User: How can a minibinder cover a site that mixes greasy side chains, arginines and exposed backbone, when burying polar groups costs them their water? The target is a Burkholderiaceae universal stress protein.

Target: MYKRILVAIDGSETSAHAFEAALQLARESDAQLQPLYVVDNPLMAYDAAGYDPSILREACLEEGRLLAAEALTAMKRDAVAGTPLTVEVDRPGQDIAERIRLTASEFKADLVVLGTHGRRGFRRFFLGSVAERVVRSACCPVLLVPTRHDQPTSTAATARVLAADQSL

Starting binder: DEELERLREELAERLDRLRDKRRPSKAEARKLLELARRIIELNDDDDDAFFAYVGVEEDKVVFGVMRKLKPSGDFGIFFFPFELEEDE

Backbone model:
């Protein structure tokens, strides 16, 4: 059973479903849950047009605090241990997926939970770019949770969509 | 249906053993893929499903399993990474 579960949240409906699934798994296994919000540094921070990137950064940090408070409320209601965390992408070239991977490693997660189709989702079970990168780079199992609107109508048809593209 | 349940149990046991081990051989990875393909072929039931995704990123193999999540009944996709043993 999983004992240290990390779940990425971003305020989308997709991430809310992922959080609910992770919360339930943590209850069932008596696991520690770490909700994670990642602040991605905007490339506009390098624009010389006089825009102050700290305004966007501060708005993202405030969003992270609100999401953390909601997550903590739900965790306390369900008696699930853990502390929400907000982190920032902190190097040139680092993206959200790498930040998730690094944080999962630091937390020693034995499961990482993501929603599919965050803010730029597909209408199918195909992976988003963040989810695909996390799955390919993870050192532990990854659970992808689609929204109800993305749930398959036939699981057999969906089961054939992600056939491997590599020989073994 | 009994064949399908037996295959699902075998897959779960193999994945549990691999969770504690670090690396399947290529032969074990191929058996997992064949097992997953048989389960997909036999699965007419909407309650449980799975699929095989085999991607090799450097020295890792990733298997995907679709499972029904409780209590919502929504499906989630579990991806299990395994490092391959180096070939002889």
């Amino acid at each position: 059973m999983y004992k240290r579960i990390l779940v990425a949240i971003d305020g989308s409906e997709t991430s809310a479903h992922a959080f609910e699934a992770a919360l339930q798994l943590a209850r069932e296994s008596d696991a520690q849950l770490q909700p994670l919000y990642v602040v991605d540094n905007p490339l506009m921070a390098y624009d010389a047009a006089g825009y102050d990137p700290s305004i966007l950064r501060e708005a993202c940090l405030e969003e992270g605090r609100l999401l953390a408070a909601e997550a903590l409320t739900a965790m306390k209601r369900d008696a699930v241990a853990g502390t929400p965390l907000t982190v920032e992408v902190d190097r040139p070239g680092q993206d959200i997926a790498e930040r998730i991977r690094l944080t999962a490693s630091e937390f020693k997660a034995d499961l990482v939970v993501l929603g599919t189709h965050g803010r730029r989702g597909f209408r199918r079970f195909f992976l988003g770019s963040v989810a695909e990168r996390v799955v390919r780079s993870a050192c532990c199992p990854v659970l992808l949770v689609p929204t109800r609107h993305d749930q398959p109508t036939s699981t057999a048809a969906t089961a054939r969509v992600l056939a491997a593209d590599q020989s073994l | 249906d009994e064949e399908l349940e037996r295959l699902r149990e075998e897959l779960a046991e193999r994945l549990d053993r691999l969770r504690d081990k670090r690396r399947p051989s290529k032969a074990e990875a191929r058996k997992l893929l064949e097992l997953a393909r048989r389960i997909i072929e036999l699965n007419d039931d909407d309650d449980d499903a799975f699929f095989a995704y085999v991607g090799v990123e450097e020295d890792k193999v990733v298997f995907g399993v679709m499972r029904k999540l409780k209590p919502s009944g929504d499906f989630g996709i579990f991806f299990f990474p395994f490092e391959l043993e180096e070939d002889e």

Reply: It needs to match both shape and polarity. All structures and binding outcomes here are computational estimates, not measurements.

User: The first step is Ser72→Gln/Pro81→Met in the binder. Ser72 has no stable partner, and Pro81 rests on target Cys140.

Reply: Predicted binding is essentially unchanged, so the start remains the parent sequence, the best design so far. The binder shifts, and Met81 meets target Arg136.

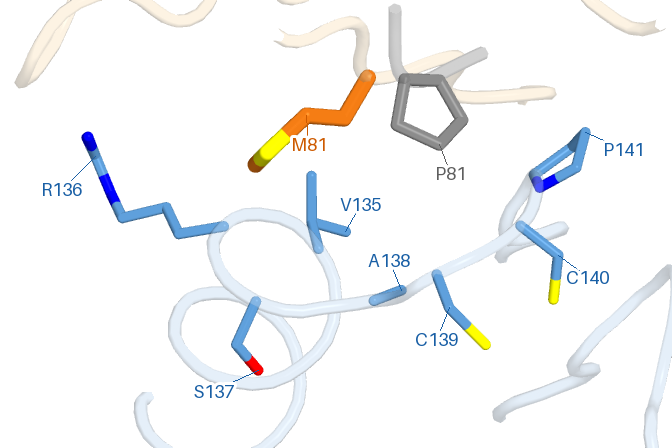
Pro81→Met near target Arg136 and Cys140, with the old side chain gray, the new orange and target residues blue. Throughout, dashed lines are the polar contacts of just the one model drawn; only those that persist from model to model count as bonds in the text.

User: And Ala49→Gln/Val56→Thr/Phe80→Val? The first two graze target Thr155 and Leu168, while Phe80 covers target Pro141.

Reply: This is expected to hurt. No reliable pose emerges, though losing the ring against proline may contribute.

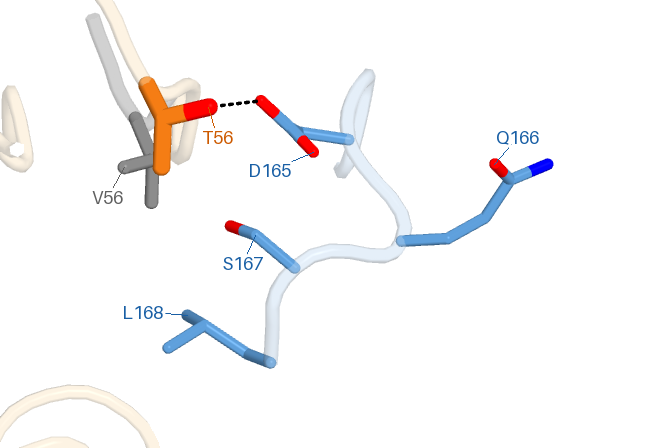
Val56→Thr near target Ser167 and Leu168.

User: What about Ala52→Trp/Leu69→Ala? Ala52 brushes target Leu162, and Leu69 meets target Val145.

Reply: It is a poorer predicted binder, with uncertain placement. Tryptophan may crowd its neighbors, or alanine may leave a gap.

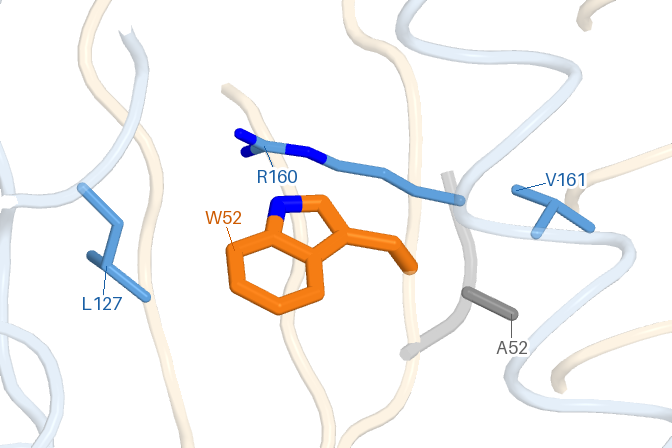
Ala52→Trp near target Arg160 and Val161.

User: Ala52→Asp/Val62→Arg changes residues lightly touching target Leu162 and Val135. What happens?

Reply: The pair is expected to reduce affinity. No dependable pose results; charges may suit these nonpolar surroundings poorly.

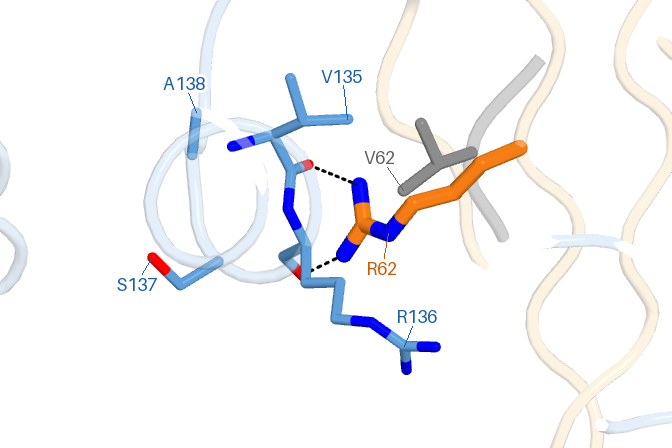
Val62→Arg near target Val135 and Arg136.

User: And Phe75→Tyr/Phe78→Tyr? Phe75 contacts target Gln151 and Pro152, while Phe78 nestles among target Tyr2, Leu111 and Leu143.

Reply: Little change is expected. Tyr75 only skims target Pro146, but Tyr78 keeps the same partners, suggesting room for its hydroxyl.

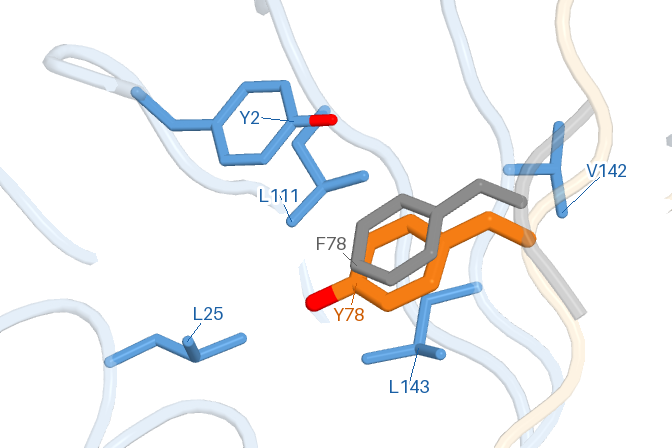
Phe78→Tyr near target Tyr2, Leu111 and Leu143.

User: What of Leu69→Met/Phe78→Tyr, at target Val145 and that same patch?

Reply: Predicted affinity stays about level. Met69 adds target Ala21 and Leu143, while Tyr78 retains only Leu143, so gains may offset losses.

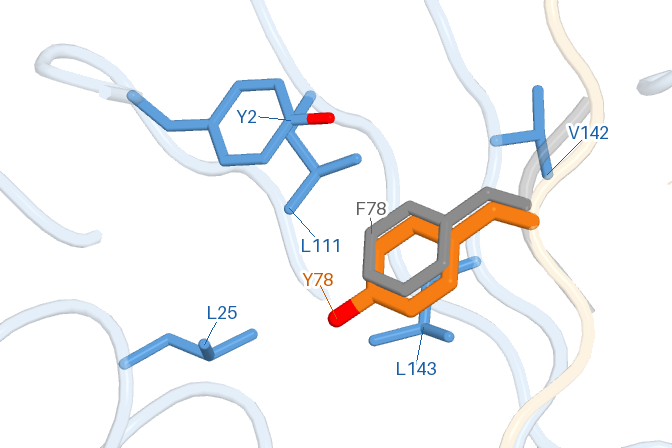
Phe78→Tyr beside target Tyr2 and Leu143.

User: How about Glu57→Ala/Phe79→Asp? Glu57 forms a salt bridge with target Arg136. Phe79, in the third strand, contacts target Val135 and Leu144 and pairs backbones with Val142.

Reply: This is expected to hurt badly, and no credible pose remains. Removing a salt bridge and burying a carboxylate could both be costly.

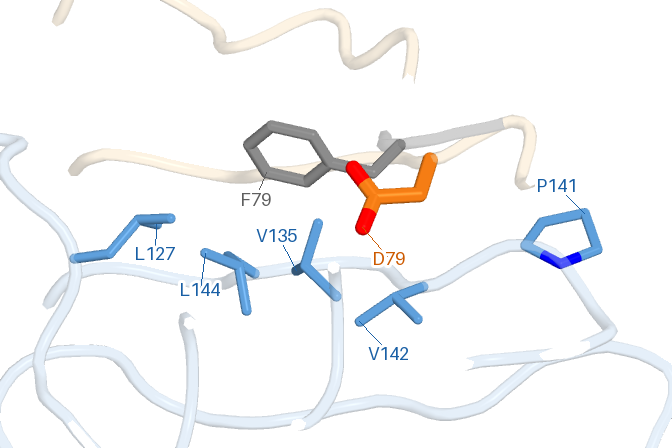
Phe79→Asp laid onto the earlier pose, near target Val135, Val142 and Leu144.

User: And Tyr53→Asp/Lys60→Arg? Tyr53 hydrogen-bonds to target Arg136, and Lys60 to the backbone of target Ser137 and Ala138.

Reply: These are expected to help, and both enter the parent sequence. In a shifted pose, Asp53 lacks a steady partner, while Arg60 bonds to the backbone of target Arg136 and Ala138. Arginine's broad guanidinium may suit those carbonyls, though neither replacement is isolated.

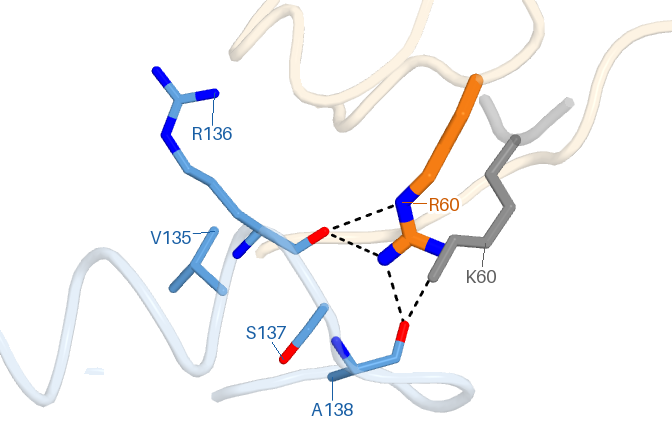
Lys60→Arg near target Arg136, Ser137 and Ala138.

User: What about Arg60→His/Phe80→Trp, which alters that backbone donor and the ring on target Pro141?

Reply: Predicted binding falls sharply, with no trustworthy pose. Histidine may be too short, or tryptophan too bulky.

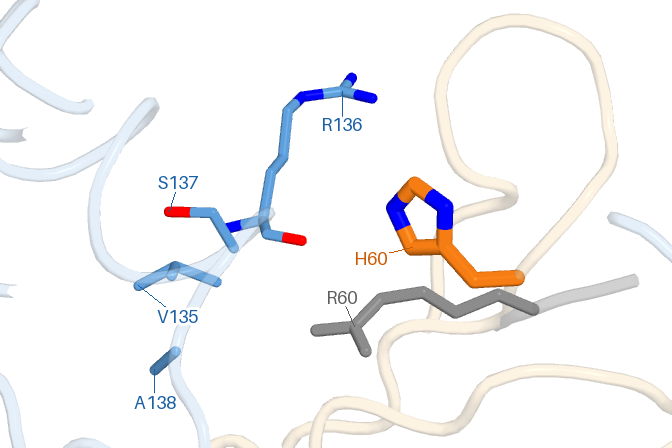
Arg60→His near target Arg136 and Ala138.

User: And Met66→His/Arg67→Tyr, in the second strand? Met66 grazes target Thr158, and Arg67 has no regular partner.

Reply: It is a far poorer predicted binder and cannot be placed reliably. Those sparse contacts don't explain why.

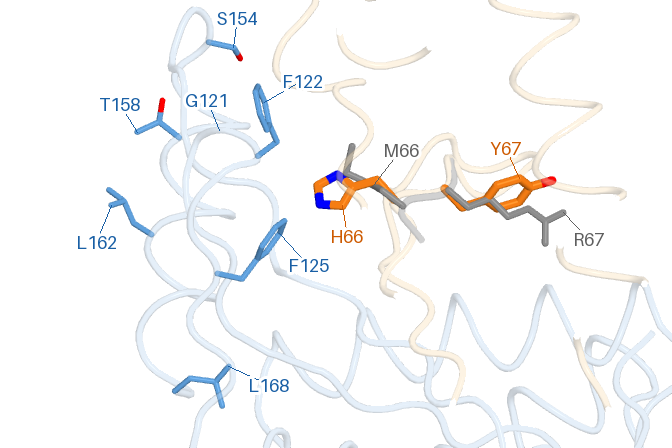
Met66→His/Arg67→Tyr near target Phe122, Phe125 and Thr158.

User: Glu9→Lys/Val65→Glu involves residues without lasting target contacts. How does it fare?

Reply: Expected affinity is about the same. Neither new residue engages the target, although a shift brings binder Met66 against target Phe122.

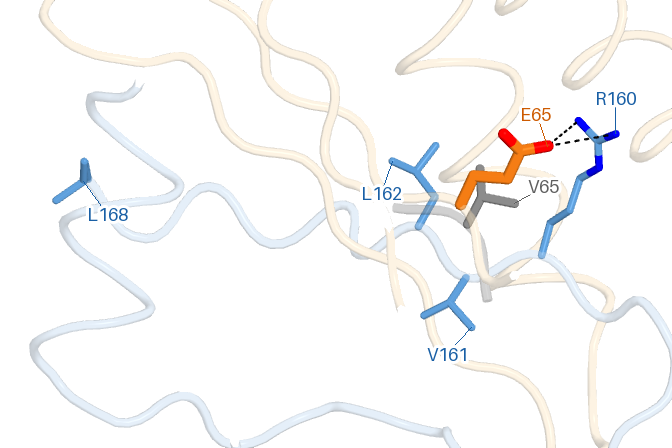
Val65→Glu near target Val161 and Leu162.

User: What about Ala49→Pro/Phe51→Tyr/Gly55→Ile? Loop residues 49 and 51 currently lack steady partners, and Gly55's backbone bonds to target Arg136.

Reply: This step is expected to enhance affinity greatly and becomes the parent sequence. The binder repositions, setting Pro49 against target Ser154, Tyr51 against target Phe125 and Thr158, and Ile55 along target Arg136. Added burial and a stiffer backbone may contribute, but the credit cannot be divided.

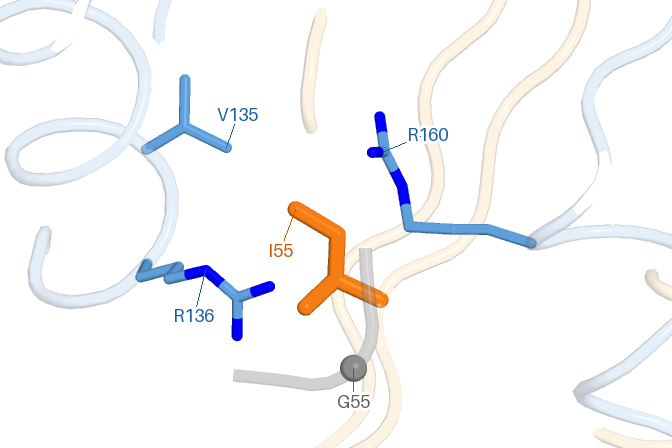
Gly55→Ile near target Arg136 and Arg160, with the old binder laid onto the new pose.

User: And Asp46→Glu/Phe50→Trp/Val56→Ala? Asp46 has no steady contact, Phe50 pairs backbones with target Ala156, and Val56 touches target Ser167 and Leu168.

Reply: The combination is expected to hurt. The new residues make only glancing contacts, and alanine may cover the target's terminal helix less well.

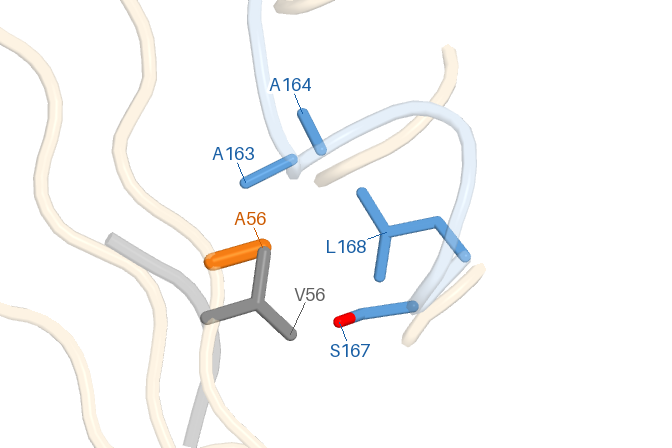
Val56→Ala near target Ala164, Ser167 and Leu168.

User: What of Lys31→Arg/Phe50→Trp? Lys31 lacks a stable partner, and Phe50 has that backbone pairing.

Reply: This is a better predicted binder and the new parent sequence. Arg31 stays unengaged and Trp50 just brushes target Ser154, but binder Arg19 gains target Met1 and Tyr2, and binder Leu33 gains target Asp165. The benefit may be indirect, and tryptophan alone seems unlikely to explain the previous loss.

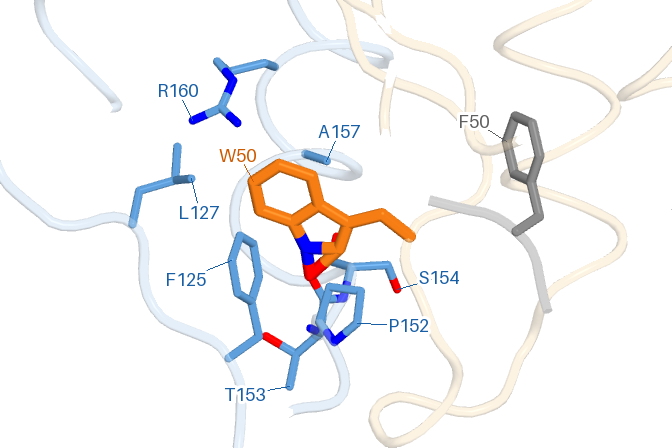
Phe50→Trp near target Ser154, with the old binder laid onto the new pose.

User: And Asp48→Ser/Ile55→Glu? Asp48 skims target Pro152 and Thr153, while Ile55 lies against target Arg136 and Arg160.

Reply: A large drop in affinity is predicted. The pose moves, Ser48 disengages, and Glu55 hardly reaches Arg136. Despite their charge, these arginines may favor nonpolar contact along their stems here.

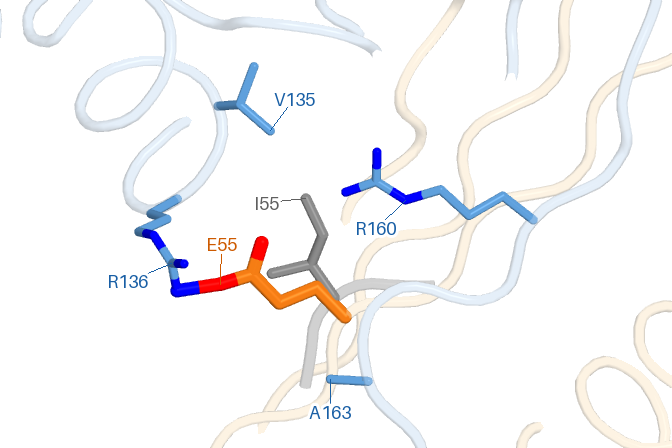
Ile55→Glu near target Arg136 and Arg160.

User: How about Asp16→Met/Glu41→Leu/Leu69→Ile? Asp16 grazes target Tyr2, Glu41 has no steady partner, and Leu69 now meets target Leu143.

Reply: These are expected to reduce affinity. Leu41 reaches target Leu162 and Ile69 target Val145, but Met16 is unengaged. Binder Arg19 loses target Met1 and Tyr2, which may outweigh the gains.

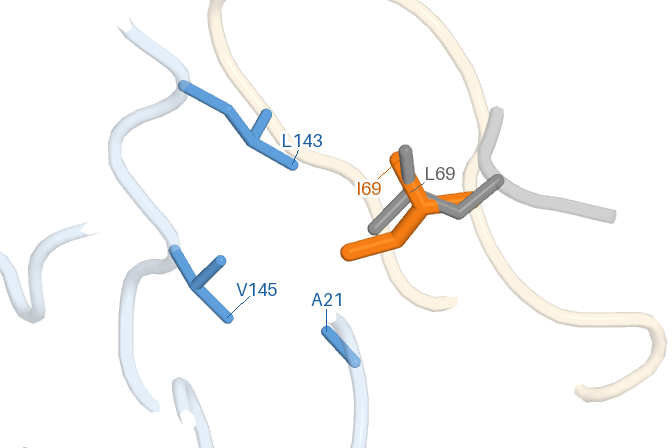
Leu69→Ile near target Leu143 and Val145.

User: And Arg37→Asp/Trp50→Tyr/Phe78→Ile? Arg37 rests on target Val161, Trp50 brushes target Ser154, and Phe78 occupies its patch.

Reply: The result is a much poorer predicted binder. The pose changes, Asp37 and Tyr50 lack contacts, and Ile78 trades target Leu111 for Pro141. Losing the ring is one plausible cause.

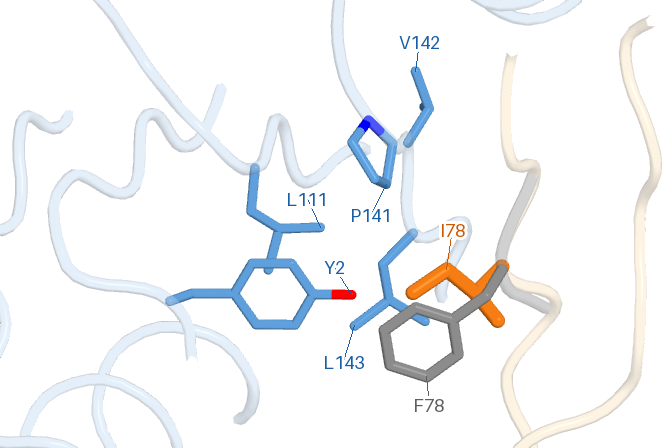
Phe78→Ile near target Tyr2, Leu111, Pro141 and Leu143.

User: What about Leu33→Ala/Val54→Thr/Val62→Ala? Leu33 contacts target Ala164, Asp165 and Leu168, Val54 meets target Val161 and Ala164, and Val62 grazes target Val135.

Reply: This is expected to hurt severely. The binder shifts, and Ala33 and Thr54 lose the target's terminal helix, while Ala62 still skims Val135. Smaller or more polar side chains probably cover that helix poorly.

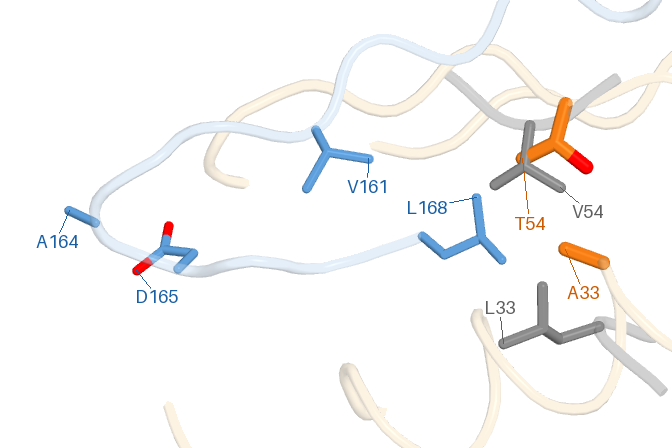
Leu33→Ala/Val54→Thr near target Val161, Ala164 and Leu168.

User: Which design is best overall, and what does this target want?

Reply: The best carries Lys31→Arg/Ala49→Pro/Phe50→Trp/Phe51→Tyr/Tyr53→Asp/Gly55→Ile/Lys60→Arg. It is a far better predicted binder than the start, with a confidently modelled interface.

Final binder: DEELERLREELAERLDRLRDKRRPSKAEARRLLELARRIIELNDDDDDPWYADVIVEEDRVVFGVMRKLKPSGDFGIFFFPFELEEDE

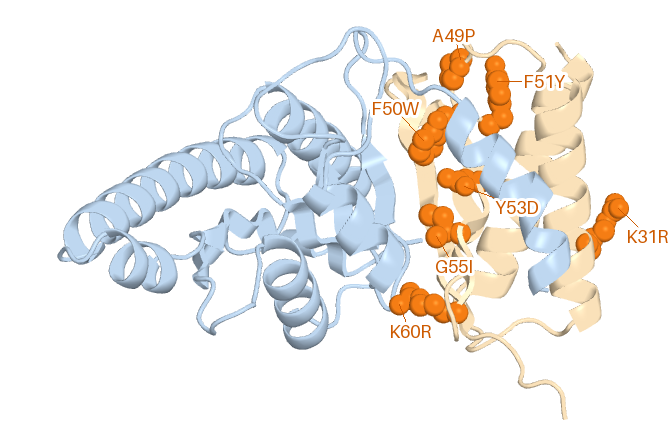
The final complex, with the target pale blue, the binder pale orange and side chains differing from the start as orange spheres.

The predictions favor a strand that pairs binder Ile77 and Phe79 with the backbone of target Leu144 and Val142. Aromatic rings at binder positions 78 to 80 cover the nonpolar surface alongside, with tyrosine tolerated at 78. Around target Arg136, they favor nonpolar Ile55, acidic Glu57 and backbone-bonding Arg60 on the binder. Along the target's terminal helix, binder Leu33, Ile40, Val54 and Val56 supply aliphatic contact, while binder Asp53 pairs with target Arg160.

They disfavor acids at binder positions 55 and 79, histidine at 60, valine or tryptophan at 80, and trimming the nonpolar surface at 33, 54, 56 or 78. Because replacements come in groups, each single-position preference remains an inference.